# Side-chain chemistry of a minibinder against 5-hydroxyisourate hydrolase

A surface built from both strands and loops poses a mixed chemical problem. Its nonpolar groups reward burial, but any polar group covered along with them gives up water and needs a new partner. Here a helical minibinder of 74 residues faces such a site on 5-hydroxyisourate hydrolase from Saccharomycetales. All structures and binding outcomes are computed from models of the complex, and none is measured.

Target sequence: MVDPITCHILDTTLGKPASNVIVQLYHVSDTSETAKIQQFAISRTDNDGRIKNWTFDQNNADNEKYGIQGNQWVKLVPGVYKIKFLTGKYFINQNNNRTFFPYVEIIFQVDDPDEHYHIPLLLSNHSYTTYRGS

Starting binder sequence: QSAAESVAEILQQLKGKDPELLAILQMALRLVEKFEGQGSTQRVKDVLDFMIDAAKEQGYRDVQRDLQEVYRRQ

In silico complex, binder last:
Amino acid sequence: MVDPITCHILDTTLGKPASNVIVQLYHVSDTSETAKIQQFAISRTDNDGRIKNWTFDQNNADNEKYGIQGNQWVKLVPGVYKIKFLTGKYFINQNNNRTFFPYVEIIFQVDDPDEHYHIPLLLSNHSYTTYRGS
Amino acid sequence: QSAAESVAEILQQLKGKDPELLAILQMALRLVEKFEGQGSTQRVKDVLDFMIDAAKEQGYRDVQRDLQEVYRRQ
Repeated sequence: MVDPITCHILDTTLGKPASNVIVQLYHVSDTSETAKIQQFAISRTDNDGRIKNWTFDQNNADNEKYGIQGNQWVKLVPGVYKIKFLTGKYFINQNNNRTFFPYVEIIFQVDDPDEHYHIPLLLSNHSYTTYRGS
Repeated sequence: QSAAESVAEILQQLKGKDPELLAILQMALRLVEKFEGQGSTQRVKDVLDFMIDAAKEQGYRDVQRDLQEVYRRQ
């Protein structure tokens, strides 16, 4: 079963999936300068550069508020989210220790909890691109 | 017909429908052109796989299916 937020990373320098990238998900309380940002999930991209399912912090008191029961994401809650890709560690592991982007963070809005939210990332040492589509 | 030529024809289906997706897939098409020209079949397949996901996630099933056929032929 696929979780309601997924991602897919392509390494555009090498033309291949960015595997074993650590990715973290956060709740963001609002869009102000004082927003509270709290991590609630983590995963690693698979051999195809995808995350379909997350690991949740069992000690997070807010899990049930955000639709997480045990290790299952049973409901997507509308709100502001942040996805953080640990791109610096990825490039070091590929024997390339130069990167302009030690990590990449994308903040996005979930309005319709019945939609699936897929966060693509085209990634190189010198640029990244994401999109939602029209 | 090459993979790059096939993809270019498929992306015509997005003209006038989704300019942001089209722009992203045109960037990916340039990677298909590059790696196909280098003889790197696996890299072409990896780029196509990313493009297939993009079309699927935006609900363009005809584009998704046509790209999957290009993928299978690699």

Every edit is made in the binder, and each design is compared with the working design, the best so far. At first this is the starting binder, which cannot be placed reliably on the target.

## Gln58Asn

Of the starting binder and its Gln58Asn variant, neither is predicted to be the better binder. The edit keeps an amide in helix 3 but shortens its reach by one methylene. Neither form has a dependable placement, so there are no contacts to compare, and Gln58 stays.

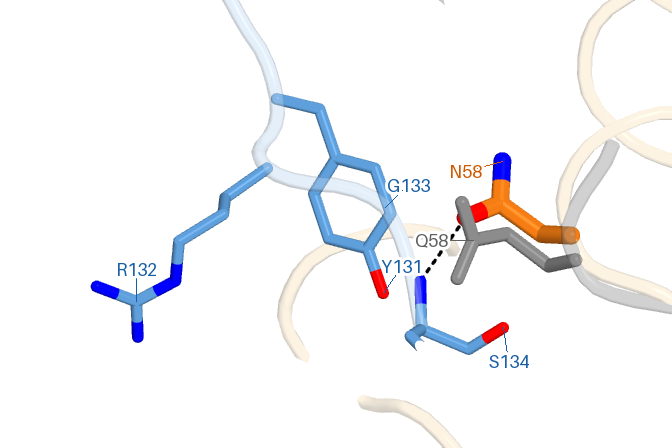
Gln58Asn with target Tyr131, Arg132, Gly133 and Ser134, where, as in all close-ups, the old side chain is gray, the new one orange and the target's residues blue. Dashes in these pictures mark polar contacts in a single prediction; a bond that most other predictions lack is treated as absent in the text.

## Asp18Asn, Phe50Ile and Glu57Pro

If Asp18Asn, Phe50Ile and Glu57Pro are engineered in, the target is expected to find the binder a looser partner. Loop position 18 loses its charge, while helix 3 loses an aromatic ring and gains a proline, which cannot donate a backbone hydrogen bond. The helix may suffer, but without a settled complex the cause is open. The edits are dropped.

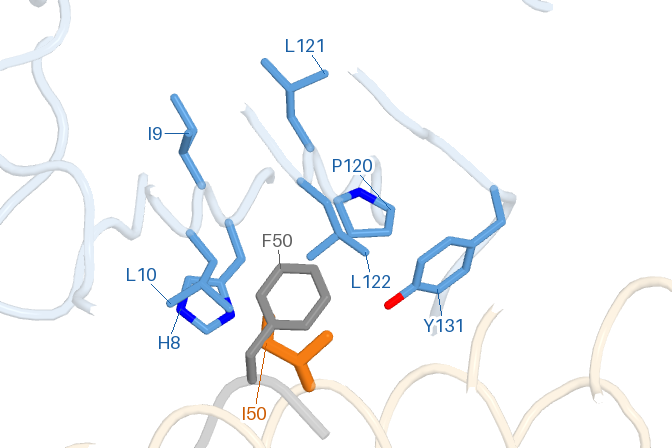
Phe50Ile with target His8, Ile9, Leu10, Pro120, Leu122 and Tyr131.

## Phe35Trp

Phe35Trp leaves predicted binding about as it is. The larger ring offers more surface on helix 2, yet the binder still finds no definite position on the target. Phe35 is retained.

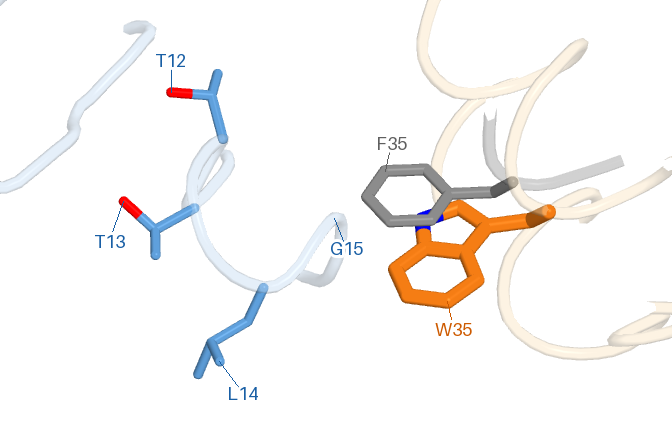
Phe35Trp with target Thr12, Thr13, Leu14 and Gly15.

## Phe50Tyr and Asp53Ala

With Phe50Tyr and Asp53Ala installed, the design is predicted to be an inferior binder. Helix 3 gains a hydroxyl, which is costly to bury unpaired, and loses a carboxylate. Either could matter, but the placement remains too uncertain to tell, and both are set aside.

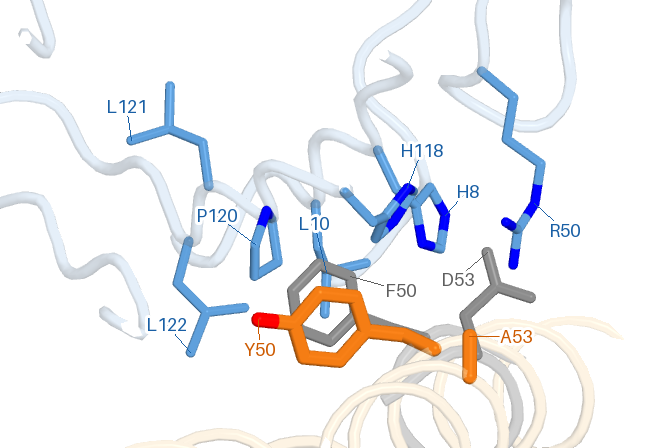
Phe50Tyr and Asp53Ala with target His8, Leu10, Arg50, His118, Pro120 and Leu122.

## Leu21Trp, Phe50Trp and Asp53Trp

Between the working design and the variant carrying Leu21Trp, Phe50Trp and Asp53Trp, the predictions favor the working design. Added aromatic bulk on helices 2 and 3 yields no well-defined complex, perhaps because large, rigid rings help only where there is room for them. None is kept.

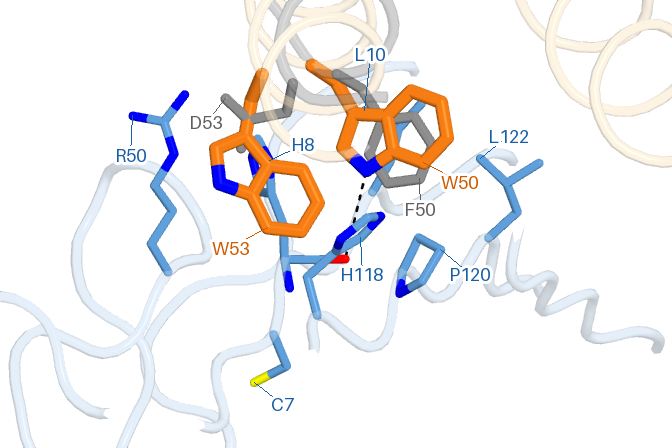
Phe50Trp and Asp53Trp with target His8, Leu10, Arg50, His118, Pro120 and Leu122.

## Ile24Pro and Glu57Arg

Given Ile24Pro and Glu57Arg, the target is predicted to find the binder an essentially unchanged partner. A proline in helix 2 and a charge reversal in helix 3 are drastic edits, but a tie between two poorly placed binders says little about tolerance. The starting sequence stands.

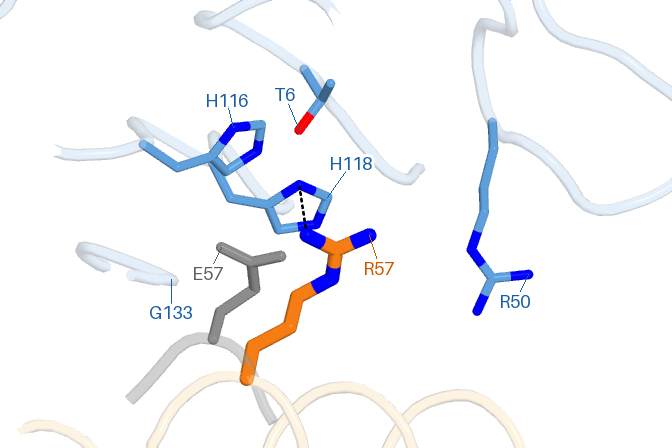
Glu57Arg with target Thr6, Arg50, His116, His118 and Gly133.

## Val47Ile

Val47Ile strengthens predicted binding. The binder now adopts a well-defined position, with Ile47 of helix 3 resting against target Gly15. Glycine has no side chain, so a nonpolar group can approach its backbone closely, and the extra carbon of isoleucine plausibly helps span that gap. This variant becomes the working design.

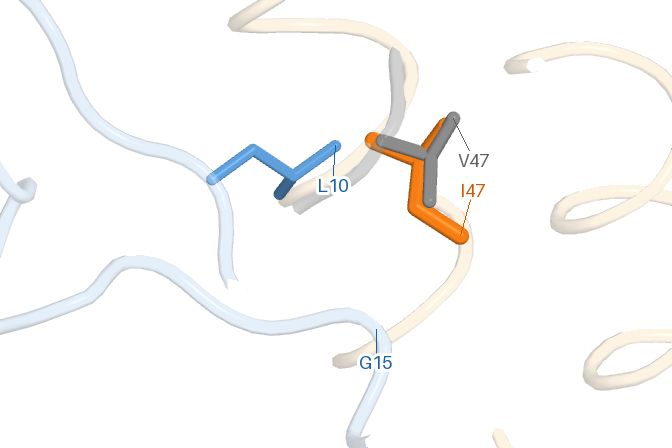
Val47Ile with target Leu10 and Gly15.

## Asp18Asn and Leu21Tyr

Once Asp18Asn and Leu21Tyr are installed, the modelled binder proves inferior. Loop residue Asp18 hydrogen-bonds to target Ser134, whereas Asn18 has no lasting partner. Tyr21 in helix 2 lies against target Tyr131, as leucine does. Elsewhere, binder Gln58 gains a hydrogen bond to the backbone of target Arg132, but binder Ile24 loses touch with target Leu122. The larger ring may displace helix 2, although the edits cannot be separated. Both are discarded.

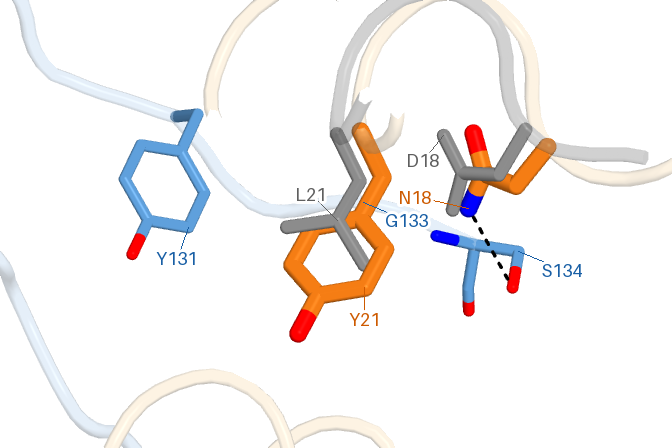
Asp18Asn and Leu21Tyr with target Tyr131, Gly133 and Ser134.

## Lys56Arg

Neither the working design nor its Lys56Arg variant is the better binder in the prediction. Lys56 in helix 3 makes no persistent target contact, while arginine brings its positive charge close to target Arg50. Any repulsion appears mild, possibly screened by water, and lysine remains.

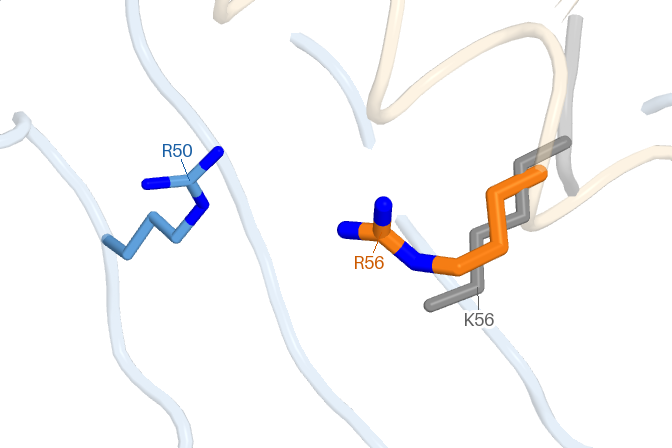
Lys56Arg with target Arg50.

## Gln58Ser

If Gln58Ser is introduced, the target should find the binder much the same partner, according to the model. Gln58 lies against target Tyr131 and Gly133 and hydrogen-bonds to the Gly133 backbone, whereas the shorter serine only grazes that stretch. Binder Asp18 loses its bond to target Ser134, but the backbone of binder Glu57 gains hydrogen bonds to that residue. These exchanges may roughly cancel, and the edit is not adopted.

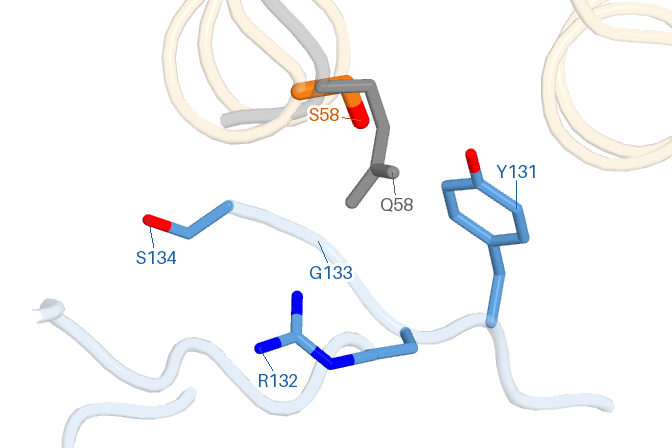
Gln58Ser with target Tyr131, Arg132, Gly133 and Ser134.

## Ala54Leu and Gln58Asn

Together, Ala54Leu and Gln58Asn greatly strengthen predicted binding. Ala54 in helix 3 has no stable contact, but leucine reaches target Pro120, whose nonpolar ring suits an aliphatic partner. Asn58 preserves the contact with target Tyr131 and the hydrogen bond to the Gly133 backbone, though it no longer packs against Gly133. Binder Asp18 again loses target Ser134.

Burial of the proline is a plausible source of the gain, but Ala54Leu is never tested alone, and the earlier Gln58Asn tie involved a binder with no defined placement. The credit belongs to the pair, and both enter the working design.

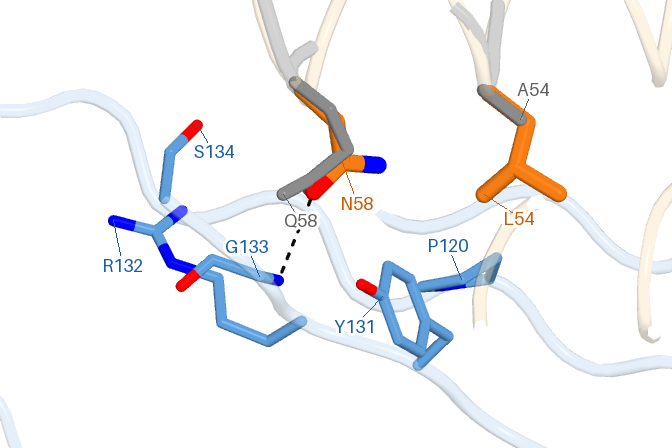
Ala54Leu and Gln58Asn with target Pro120, Tyr131, Arg132, Gly133 and Ser134.

## Ile24Thr, Leu31Ile and Ile47Asp

With Ile24Thr, Leu31Ile and Ile47Asp in place, the design is predicted to be a far inferior binder. In the working design, Ile24 of helix 2 covers target Leu122, Thr129 and Tyr131, Leu31 meets target Thr12, and Ile47 meets target Gly15. The variant can no longer be positioned reliably.

Threonine is smaller and more polar than isoleucine, Ile31 branches closer to the backbone than leucine, and aspartate puts a charge at a nonpolar contact. Each could disturb the fit, and all are rejected.

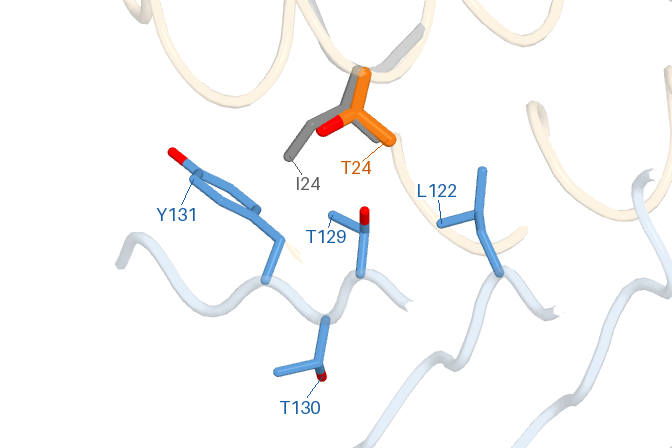
Ile24Thr, with the variant laid onto the earlier design's pose, beside target Leu122, Thr129, Thr130 and Tyr131.

## Met27Arg, Ala28Leu and Asp46Tyr

Of the working design and the variant with Met27Arg, Ala28Leu and Asp46Tyr, the better predicted binder is the variant. On helix 2, Met27 only brushes target Thr129, whereas arginine, a long hydrogen-bond donor, bonds to it. Leu28 reaches target Leu122, where alanine has no regular contact. On helix 3, Asp46 touches target Pro17, while the broad tyrosine ring lies against both Lys16 and Pro17.

Each edit adds a chemically reasonable contact, but their shares of the gain are unknown. All three are carried forward.

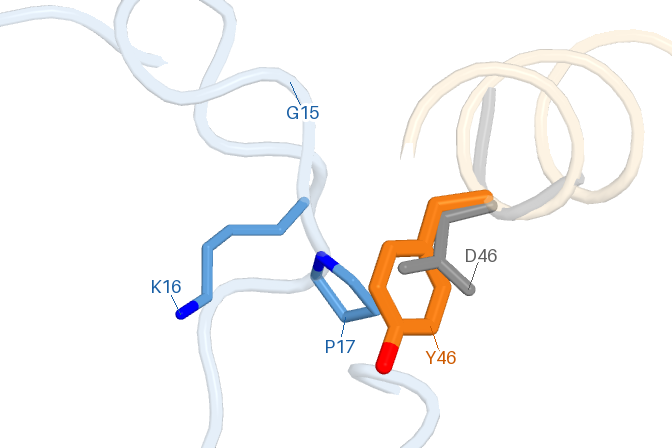
Asp46Tyr with target Gly15, Lys16 and Pro17.

## Asp62Arg

With Asp62Arg engineered in, the target is expected to find the binder an unchanged partner. Neither side chain at this helix 4 position engages the target, which probably explains why reversing the charge matters so little. Asp62 stays.

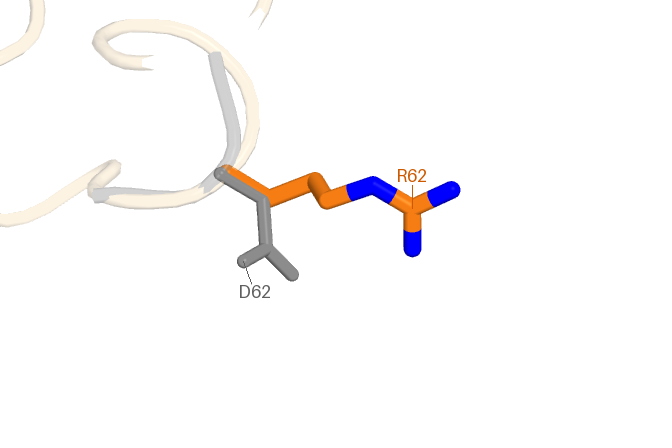
Asp62Arg, with no target residue close enough to be drawn.

## Leu21Lys, Tyr46Glu and Leu54Tyr

Leu21Lys, Tyr46Glu and Leu54Tyr together sharply weaken predicted binding. Leu21 rests on target Tyr131, but lysine merely skims target Ser134. Glu46 still touches target Lys16 and Pro17, without forming a salt bridge. Position 54, now tyrosine, leaves target Pro120 for Tyr131.

The disturbance spreads. Binder Asp18 loses its hydrogen bond to target Tyr131, binder Glu20 loses contact with the same residue, and binder Ile24 parts from target Leu122. Binder Asn58 gains packing on target Gly133 and a bond to the Ser134 backbone, which apparently cannot offset the lost nonpolar contacts. The working design is kept.

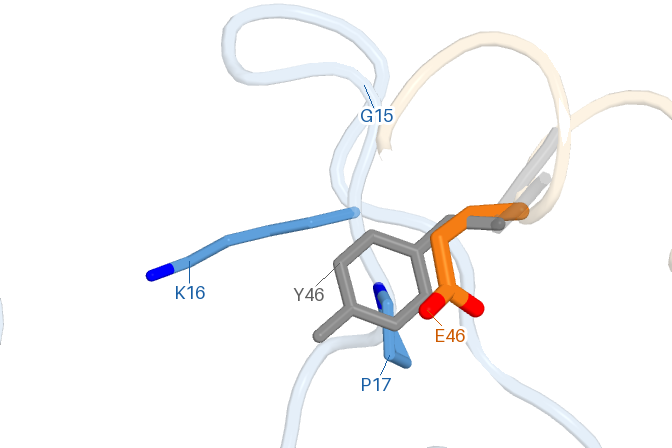
Tyr46Glu with target Gly15, Lys16 and Pro17.

## Arg27Met and Phe35Leu

Carrying Arg27Met and Phe35Leu, the design is a much poorer binder in the prediction. Methionine cannot replace the arginine's hydrogen bond to target Thr129 and scarcely reaches target Leu122. Phe35 covers target Leu14 and Gly15, while the smaller leucine makes only glancing contact with Gly15. Binder Ile47 gains contact with target Leu10, but helix 2 seems to loosen at both edited positions. Neither edit can be blamed alone, and neither is retained.

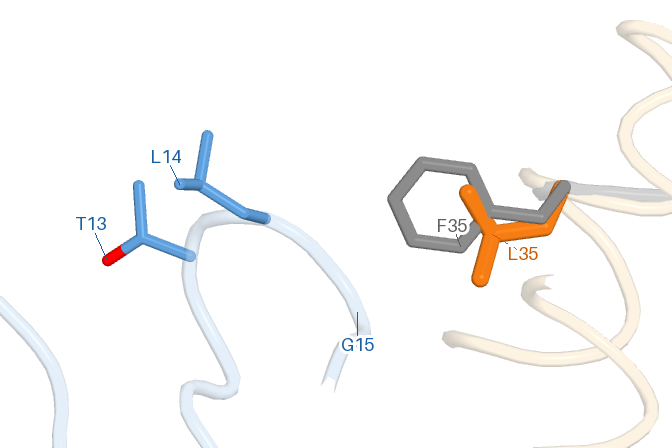
Phe35Leu with target Thr13, Leu14 and Gly15.

## Leu21Ile, Arg27Ser and Tyr46Gln

Between the working design and the variant with Leu21Ile, Arg27Ser and Tyr46Gln, the working design is by far the better predicted binder. Ile21 still meets target Tyr131, and Gln46 still meets target Lys16 and Pro17. Ser27, however, loses the hydrogen bond to target Thr129 and only grazes Leu122. That bond is missing in both designs that replace Arg27, which suggests it matters, but the new shapes at positions 21 and 46 may also cost something. The edits are dropped.

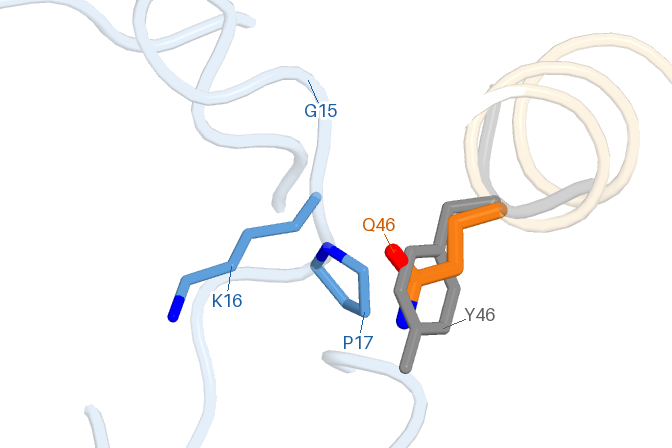
Tyr46Gln with target Gly15, Lys16 and Pro17.

## The resulting binder

The best design overall carries Met27Arg, Ala28Leu, Asp46Tyr, Val47Ile, Ala54Leu and Gln58Asn. It has a confidently modelled interface and is predicted to bind far better than the starting binder.

Final binder sequence: QSAAESVAEILQQLKGKDPELLAILQRLLRLVEKFEGQGSTQRVKYILDFMIDLAKENGYRDVQRDLQEVYRRQ

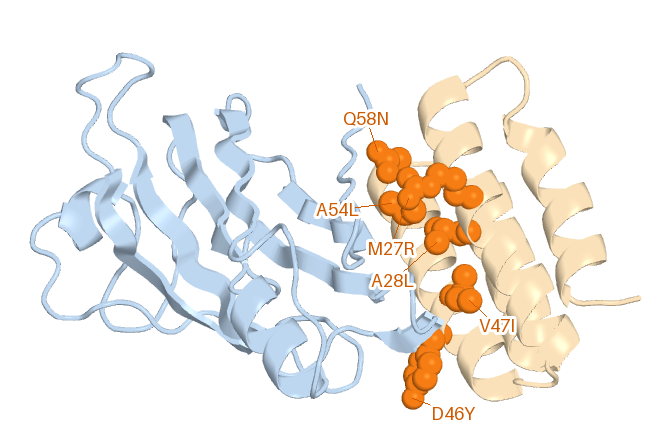
The whole final complex, with the target pale blue, the binder pale orange and the side chains that differ from the start as orange spheres.

## What the target asks of a binder

The predictions favor a largely nonpolar face formed by helices 2 and 3. Binder Phe50 spans target His8, Ile9, Leu10, Pro120 and Leu122. Around it, aliphatic side chains suit binder positions 21, 24, 28, 31, 47 and 54, which between them cover target Thr12, Gly15, Pro120, Leu122 and Tyr131. Aromatic rings at binder positions 35 and 46 cover the target stretch from Leu14 to Pro17.

Polar groups are favored where they have partners. Binder Arg27 bonds to target Thr129, Asp18 to target Tyr131, and Arg43 and Asn58 to the target backbone at Leu14 and Gly133, respectively. Binder Asp49 and Asp53 form salt bridges with target Arg50, and Asp53 also bonds to target His8.

The predictions discourage putting charged or polar side chains at the aliphatic contacts, shrinking Phe35 or Tyr46, and replacing Arg27 or Phe50, although these warnings all rest on combined edits. Lys56Arg and Asp62Arg, at or beyond the rim, bring no expected gain. What the models favor is a side chain just long enough to reach the target, with chemistry that matches the group it meets.